Side-chain changes in a nanobody against an excisionase family DNA binding domain

The site on this excisionase family DNA binding domain-containing protein from Bacteroidales mixes aromatic and aliphatic side chains with serines, glutamines and an arginine, spread over helix, strand and loop. A nanobody must cover the nonpolar surface while providing partners for the polar groups it buries. All structures and binding effects described here are model predictions, not experimental findings.

Target sequence: MMNRCRNFMEIIPERLYSVSEAARLLDVHRCTIYTYISLSERPLPFIRLLQSDRLSFQGTDLIAFKSAGLPKKGRKRK

Starting nanobody: QVQLVESGGGLVQAGGSLRLSCAASGISSIIIEMAWYRQDPGKQRALVARILRGGTTKYDDSVKGRFTISRDNAKNTVHLQMNSLKPEDTAVYYCNAFLMDDMKTYWGQGTQVTVSS

Structure prediction before any mutation:
């Protein structure tokens, strides 16, 4: 129970987050993160590491993206 | 199979211009980012310029104002217009593409740019 609560506490502006962490923090699927970085109008800013295919997201960018309203996926969930 | 093919490299005198082109084939999804990197002998590849699907660009400070990156999303092609070339710009230039479908980056085989004084 305690570990689950810690996963949803807050986004730290100076921290770098992985795709999985960003998905968890924004409460979306990993595939949705990839959709967000590919948007034409308001892409989620990302940092690409040259030595690997890994992506990182700065906390300030995640906060700003969430505050502006998450783009809708178009599917309803219960 | 994803392939990136560079063209437009060659020998040019200092002060001259070159236009590099890179065509991506085997693409079945969105290319999130296209970029040009350079590699000097014995060094790691370094970003020269990158362009996102929506047109946002980033340049290395040493080329800002001289180089212009552009992309044609319909043709999956990226270009690097290289103006006011200096001998220091001599390197192998690599095209790079980052694809949404598999979240992997792909490299071309490189094109040599040589700037003589």
């Amino acid at each position: 129970m305690m570990n689950r609560c810690r996963n949803f506490m807050e986004i730290i502006p100076e921290r770098l987050y992985s795709v999985s962490e960003a998905a968890r923090l924004l409460d979306v699927h990993r595939c949705t993160i990839y959709t967000y970085i590919s948007l034409s109008e308001r892409p989620l800013p990302f940092i690409r590491l040259l030595q690997s295919d890994r992506l990182s997201f700065q906390g300030t960018d995640l906060i700003a993206f969430k505050s502006a309203g998450l783009p809708k996926k178009g599917r309803k969930r219960k | 199979q994803v392939q990136l093919v560079e063209s437009g490299g060659g020998l040019v005198q200092a002060g001259g211009s070159l236009r590099l082109s890179c065509a991506a084939s085997g693409i079945s999804s969105i290319i999130i980012e296209m970029a040009w990197y350079r590699q000097d002998p014995g060094k790691q590849r370094a970003l020269v310029a990158r362009i996102l699907r929506g047109g946002t660009t980033k340049y290395d400070d040493s080329v800002k104002g001289r180089f212009t990156i552009s992309r044609d999303n319909a043709k999956n092609t990226v270009h690097l217009q290289m103006n006011s070339l200096k001998p220091e710009d001599t390197a192998v230039y690599y095209c790079n593409a980052f694809l949404m479908d598999d979240m992997k980056t792909y490299w071309g085989q490189g094109t040599q740019v040589t700037v003589s004084s």

Numbering is sequential along each chain. Every change is made in the binder and compared with the reference, the best design so far, which is initially the starting nanobody.

Trial 1. T105Y, in CDR3, scores below the reference. The threonine only grazes target R48 and D53, and the tyrosine variant has no reliable pose. A large ring may be hard to accommodate at this edge of the interface.

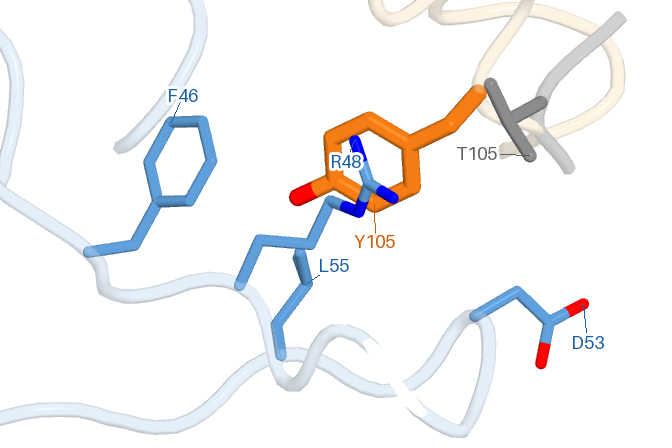
T105Y is shown near target F46, R48, D53 and L55, with the old side chain gray, the new one orange and target residues blue. In every panel, a dashed line is a polar contact in that particular model; the text follows the consensus of the predictions, so the two can differ.

Trial 2. M100V, in CDR3, scores about level with the reference and is not kept. The methionine lies loosely against target Y34, T35 and S38, so shortening it may cost little. The variant's placement is uncertain, however, leaving the valine's contacts unknown.

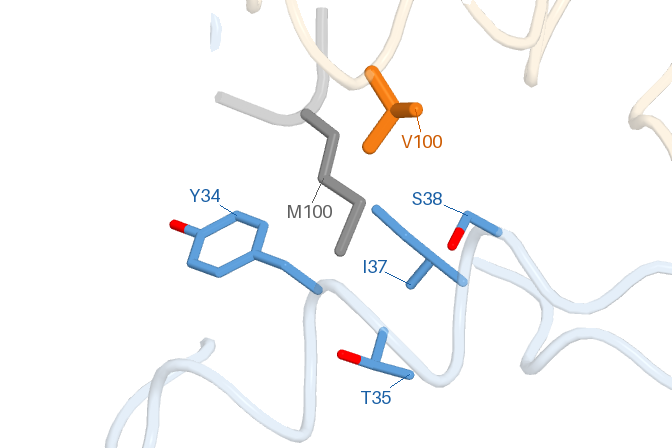
M100V is shown with target Y34, T35, I37 and S38.

Trial 3. F98I, in CDR3, is predicted to bind worse. The phenylalanine rests against target I37, F46, R48 and L55, and the variant cannot be placed with confidence. Isoleucine is also hydrophobic, but probably cannot cover this patch as a broad, flat ring does.

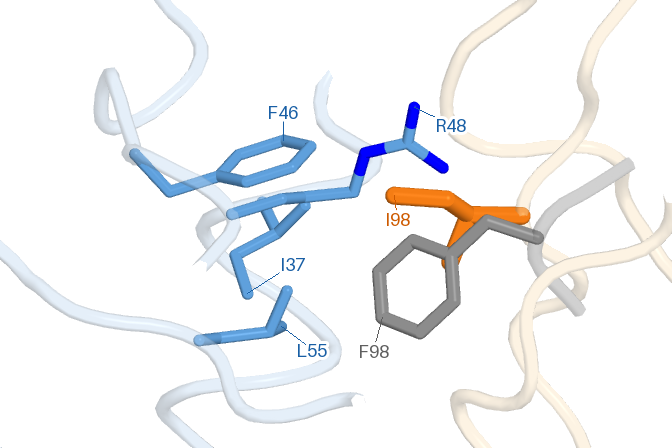
F98I is shown with target I37, F46, R48 and L55.

Trial 4. I30V in CDR1 and L52V in CDR2 together leave the prediction essentially unchanged and are not kept. Neither residue at binder position 30 steadily touches the target, and V52 retains the leucine's contact with target F46. Binder Q44 and R50 gain hydrogen bonds to target Q51 and the F46 backbone, respectively, while binder Y37 loses its bond to target R48.

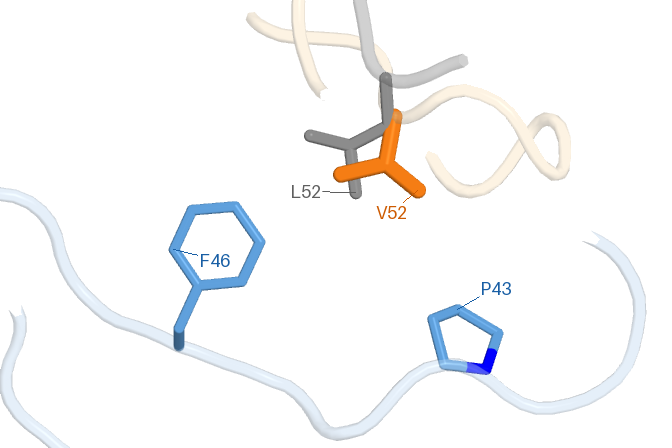
L52V is shown with target P43 and F46.

Trial 5. With T56N, in CDR2, the modelled interface improves, and this design becomes the reference. The threonine has no steady contact, whereas the asparagine lies against target P45, as binder L52 now does too. Binder R50 and R53 gain hydrogen bonds to the backbone of target F46 and L39, respectively, although binder Y37 loses its bond to target R48. The benefit may come from CDR2 as a whole seating more closely on the target's loop.

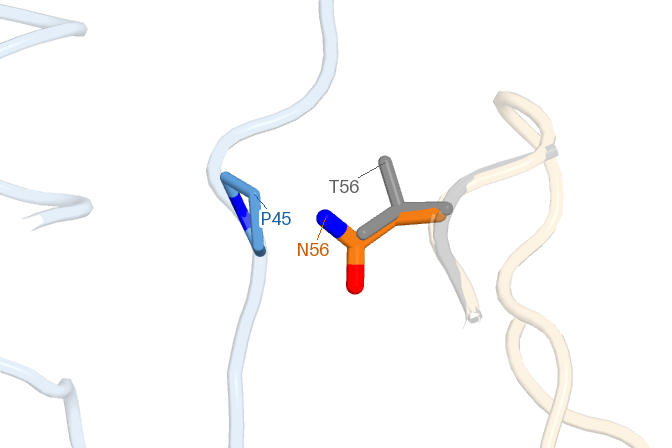
T56N is shown with target P45, with the old binder laid onto the new pose.

Trial 6. M103G, in CDR3, is computed to be strongly unfavorable. The methionine lies against Y34 on the target's helix, and the glycine variant yields no dependable pose. Removing the side chain presumably uncovers that ring and may also loosen CDR3.

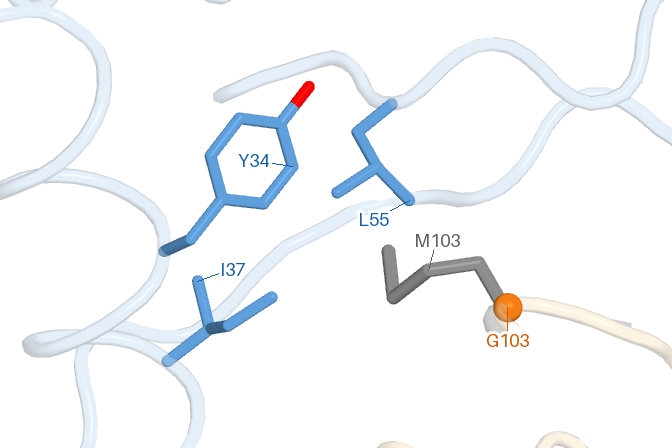
M103G is shown with target Y34, I37 and L55, with the variant laid onto the reference pose.

Trial 7. R53K, in CDR2, scores far below the reference. The arginine hydrogen-bonds to the backbone of target S38 and L39 and rests on S40, while the lysine variant has no trustworthy pose. Charge is conserved, so the loss likely reflects arginine's reach and its flat guanidinium group, which can donate to several carbonyls at once.

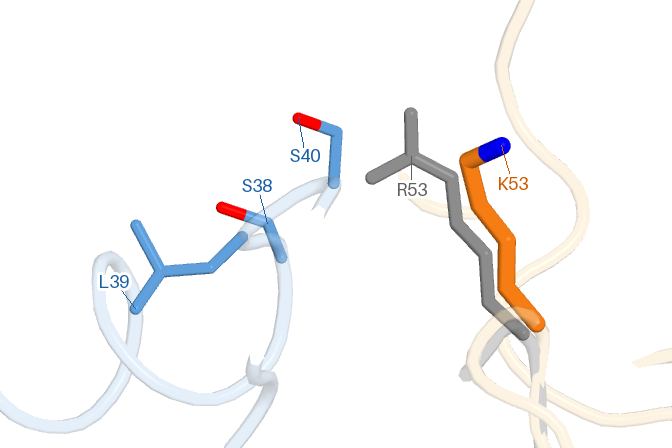
R53K is shown with target S38, L39 and S40, with the variant laid onto the reference pose.

Trial 8. R50G in CDR2 with N96Y in CDR3 is much less likely to bind, by the model. In the reference, binder R50 hydrogen-bonds to the target F46 backbone and binder N96 to target R48. Glycine cannot supply the first bond and tyrosine may be too large for the second, but the pose is uncertain and the two effects cannot be separated.

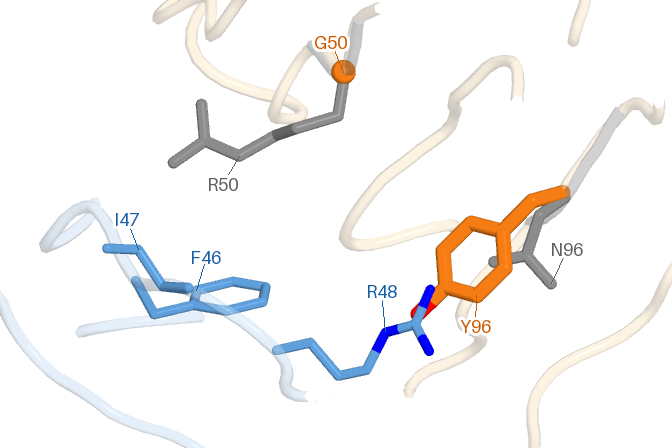
N96Y and R50G are shown with target F46, I47 and R48, with the variant laid onto the reference pose.

Trial 9. E33I in CDR1 with M103Y in CDR3 is predicted to bind worse. Binder E33 forms a salt bridge with target R48 and touches F46, while binder M103 meets target Y34. No reliable pose emerges. Losing the charge pair is a plausible cause, but the bulkier tyrosine could also contribute.

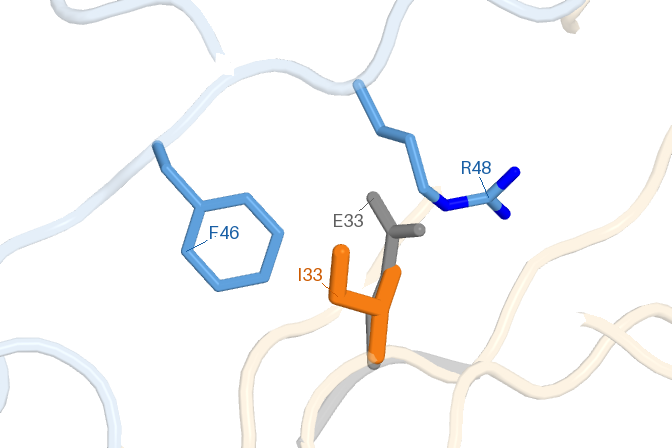
E33I is shown with target F46 and R48, with the variant laid onto the reference pose.

Trial 10. With K58Y, in CDR2, the modelled interface deteriorates sharply. The lysine only brushes target I47, and the variant is not confidently placed. So light a contact does not explain so large a loss.

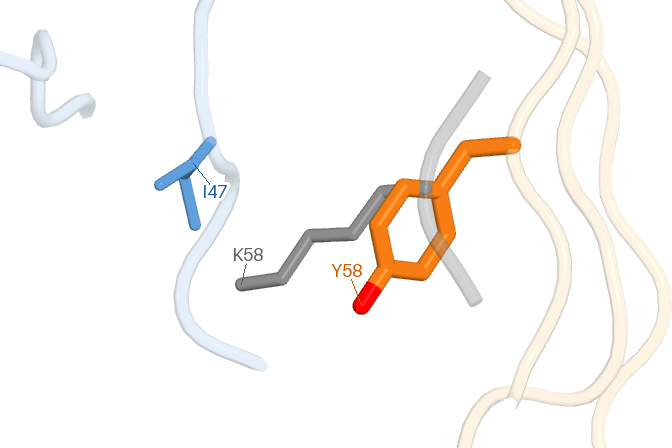
K58Y is shown with target I47.

Trial 11. M100L, in CDR3, makes no appreciable difference to the prediction and is not kept. The methionine lies against target I37 and S38 in this reference, and the leucine only skims them. As with valine, the result suggests that the exact nonpolar shape here matters little.

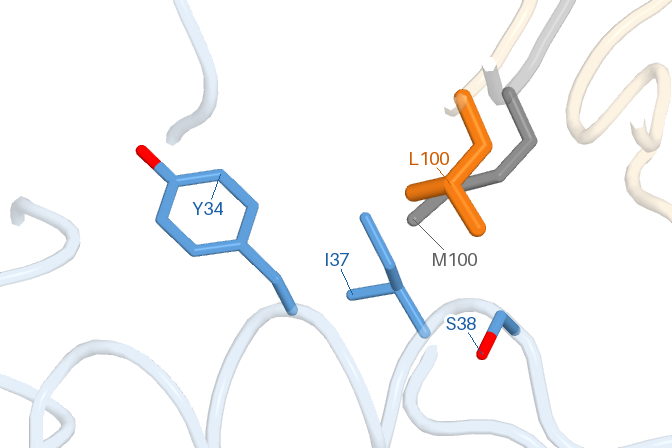
M100L is shown with target Y34, I37 and S38.

Trial 12. R53K with G54L, both in CDR2, is predicted to bind much worse. The arginine that bonds to the target S38 and L39 backbone is again replaced, along with a glycine that grazes target P43, and the pose is unresolved. R53K alone is already strongly unfavorable, so the leucine's own effect is unknown.

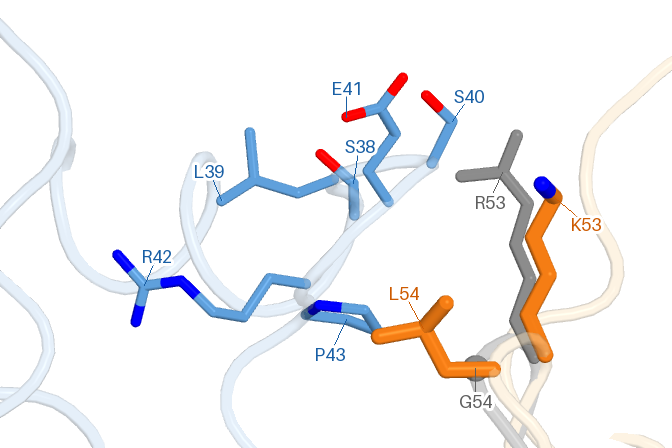
G54L and R53K are shown with target S38 through P43, with the variant laid onto the reference pose.

Trial 13. I32L, in CDR1, scores far above the reference and replaces it. The isoleucine contacts only target F46, whereas the leucine reaches I37, S38 and F46. Branching one carbon farther from the backbone apparently lets it fill the space between the target's helix and loop. The gain comes despite binder T105 and W107 losing contact with target R48 and L50, respectively.

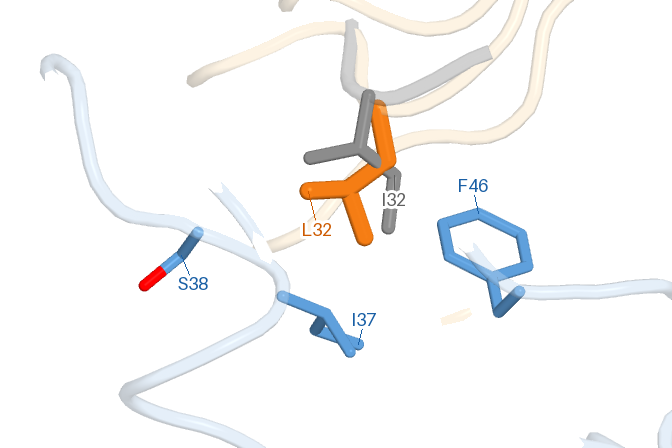
I32L is shown with target I37, S38 and F46.

Trial 14. R50I, in CDR2, is computed to be strongly unfavorable. The arginine's hydrogen bond to the target F46 backbone disappears, and the isoleucine only grazes target Q51. Binder Y37 shifts from target L50 to Q51, where it forms a hydrogen bond, and binder R53 gains contact with target S38. These gains do not compensate, suggesting that position 50 needs a long hydrogen-bond donor, which glycine also fails to provide.

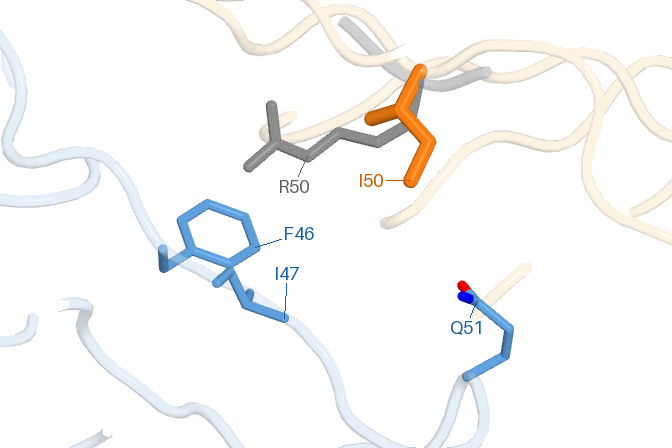
R50I is shown with target F46, I47 and Q51.

Trial 15. M100K with T105S, both in CDR3, is predicted to bind better and becomes the reference. The lysine keeps the methionine's contact with target S38 and adds a hydrogen bond to it, and binder R53 also settles against S38. The serine, like the threonine, only brushes target R48. The new bond is a plausible source of the gain, but neither change is tested alone.

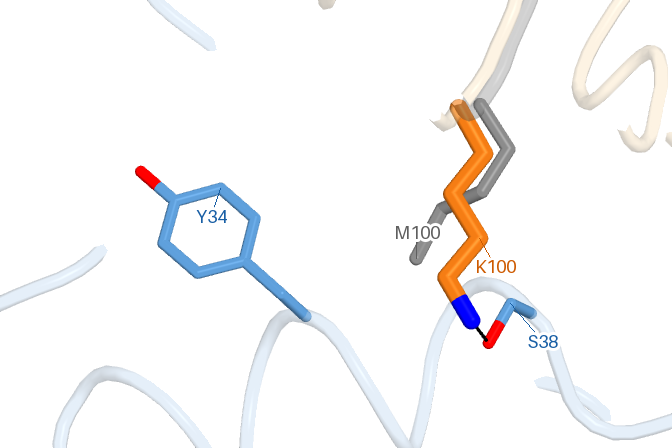
M100K is shown with target Y34 and S38.

Trial 16. N56M, in CDR2, scores below the reference. Both side chains lie against target P45, but binder K58 loses its contact with target I47 and its hydrogen bond to target Q58. Touching the proline is thus not enough, and asparagine may support the surrounding CDR2 arrangement better than either methionine or threonine.

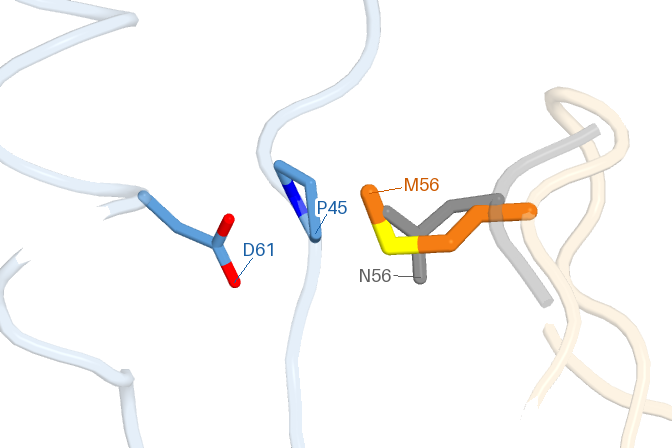
N56M is shown with target P45 and D61.

Trial 17. With L52M in CDR2 and M103I in CDR3, the modelled interface deteriorates greatly. Binder M52 adds target P43 to the leucine's contacts with P45 and F46, while binder I103 keeps target Y34 but loses L55. Binder F98 gains contact with target D53, and binder S105 hydrogen-bonds to it. However, binder R53, N56 and K58 lose packing against target S38, P45 and I47, respectively. CDR2 appears to be less well seated, though neither change can be singled out.

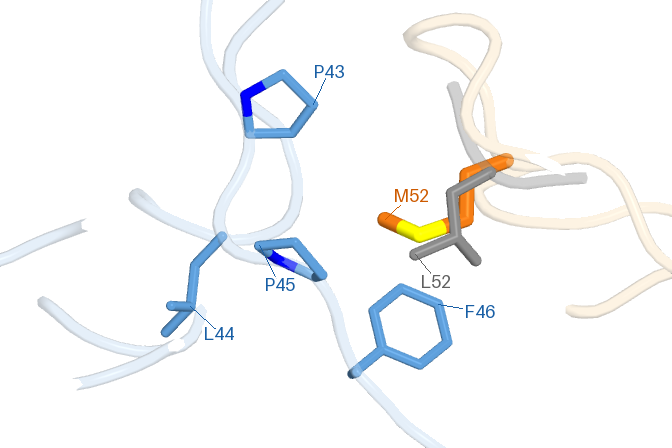
L52M is shown with target P43, L44, P45 and F46.

The best design is the reference from trial 15, carrying I32L, T56N, M100K and T105S. It scores far above the starting nanobody, and its interface is predicted with confidence.

Final nanobody: QVQLVESGGGLVQAGGSLRLSCAASGISSIILEMAWYRQDPGKQRALVARILRGGNTKYDDSVKGRFTISRDNAKNTVHLQMNSLKPEDTAVYYCNAFLKDDMKSYWGQGTQVTVSS

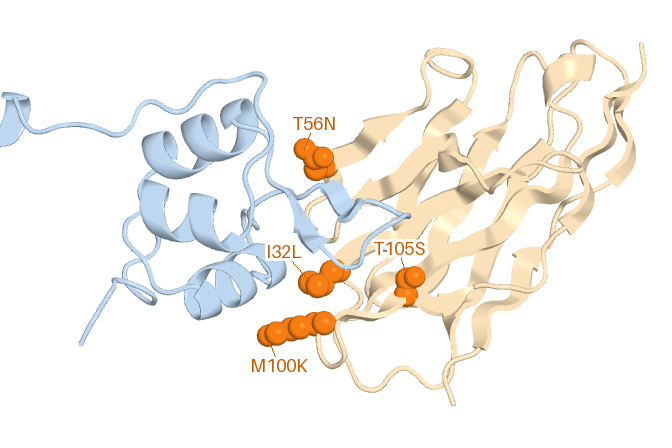
The final complex is shown with the target pale blue, the binder pale orange and the side chains that differ from the start as orange spheres.

The predictions favor a nonpolar core around target F46. They prefer leucine at binder position 32, reaching target I37 and S38 as well, and phenylalanine at 98, spanning target F46, R48 and L55. Binder L52 covers target P45 and F46, M103 covers target Y34 and L55, and framework Y37 and W107 meet target L50.

Around this core, the predictions favor specific polar side chains: arginines at binder 50 and 53 for the target's loop backbone, asparagine at 56 beside target P45, and lysine at 58 near target I47 and Q58. Binder E33 and N96 pair with target R48, and K100 bonds to target S38, although the evidence for these three comes from paired changes. The predictions argue against replacing either arginine, removing the ring at 98 or the side chain at 103, lengthening 56 to methionine, or placing tyrosine at 58 or 105.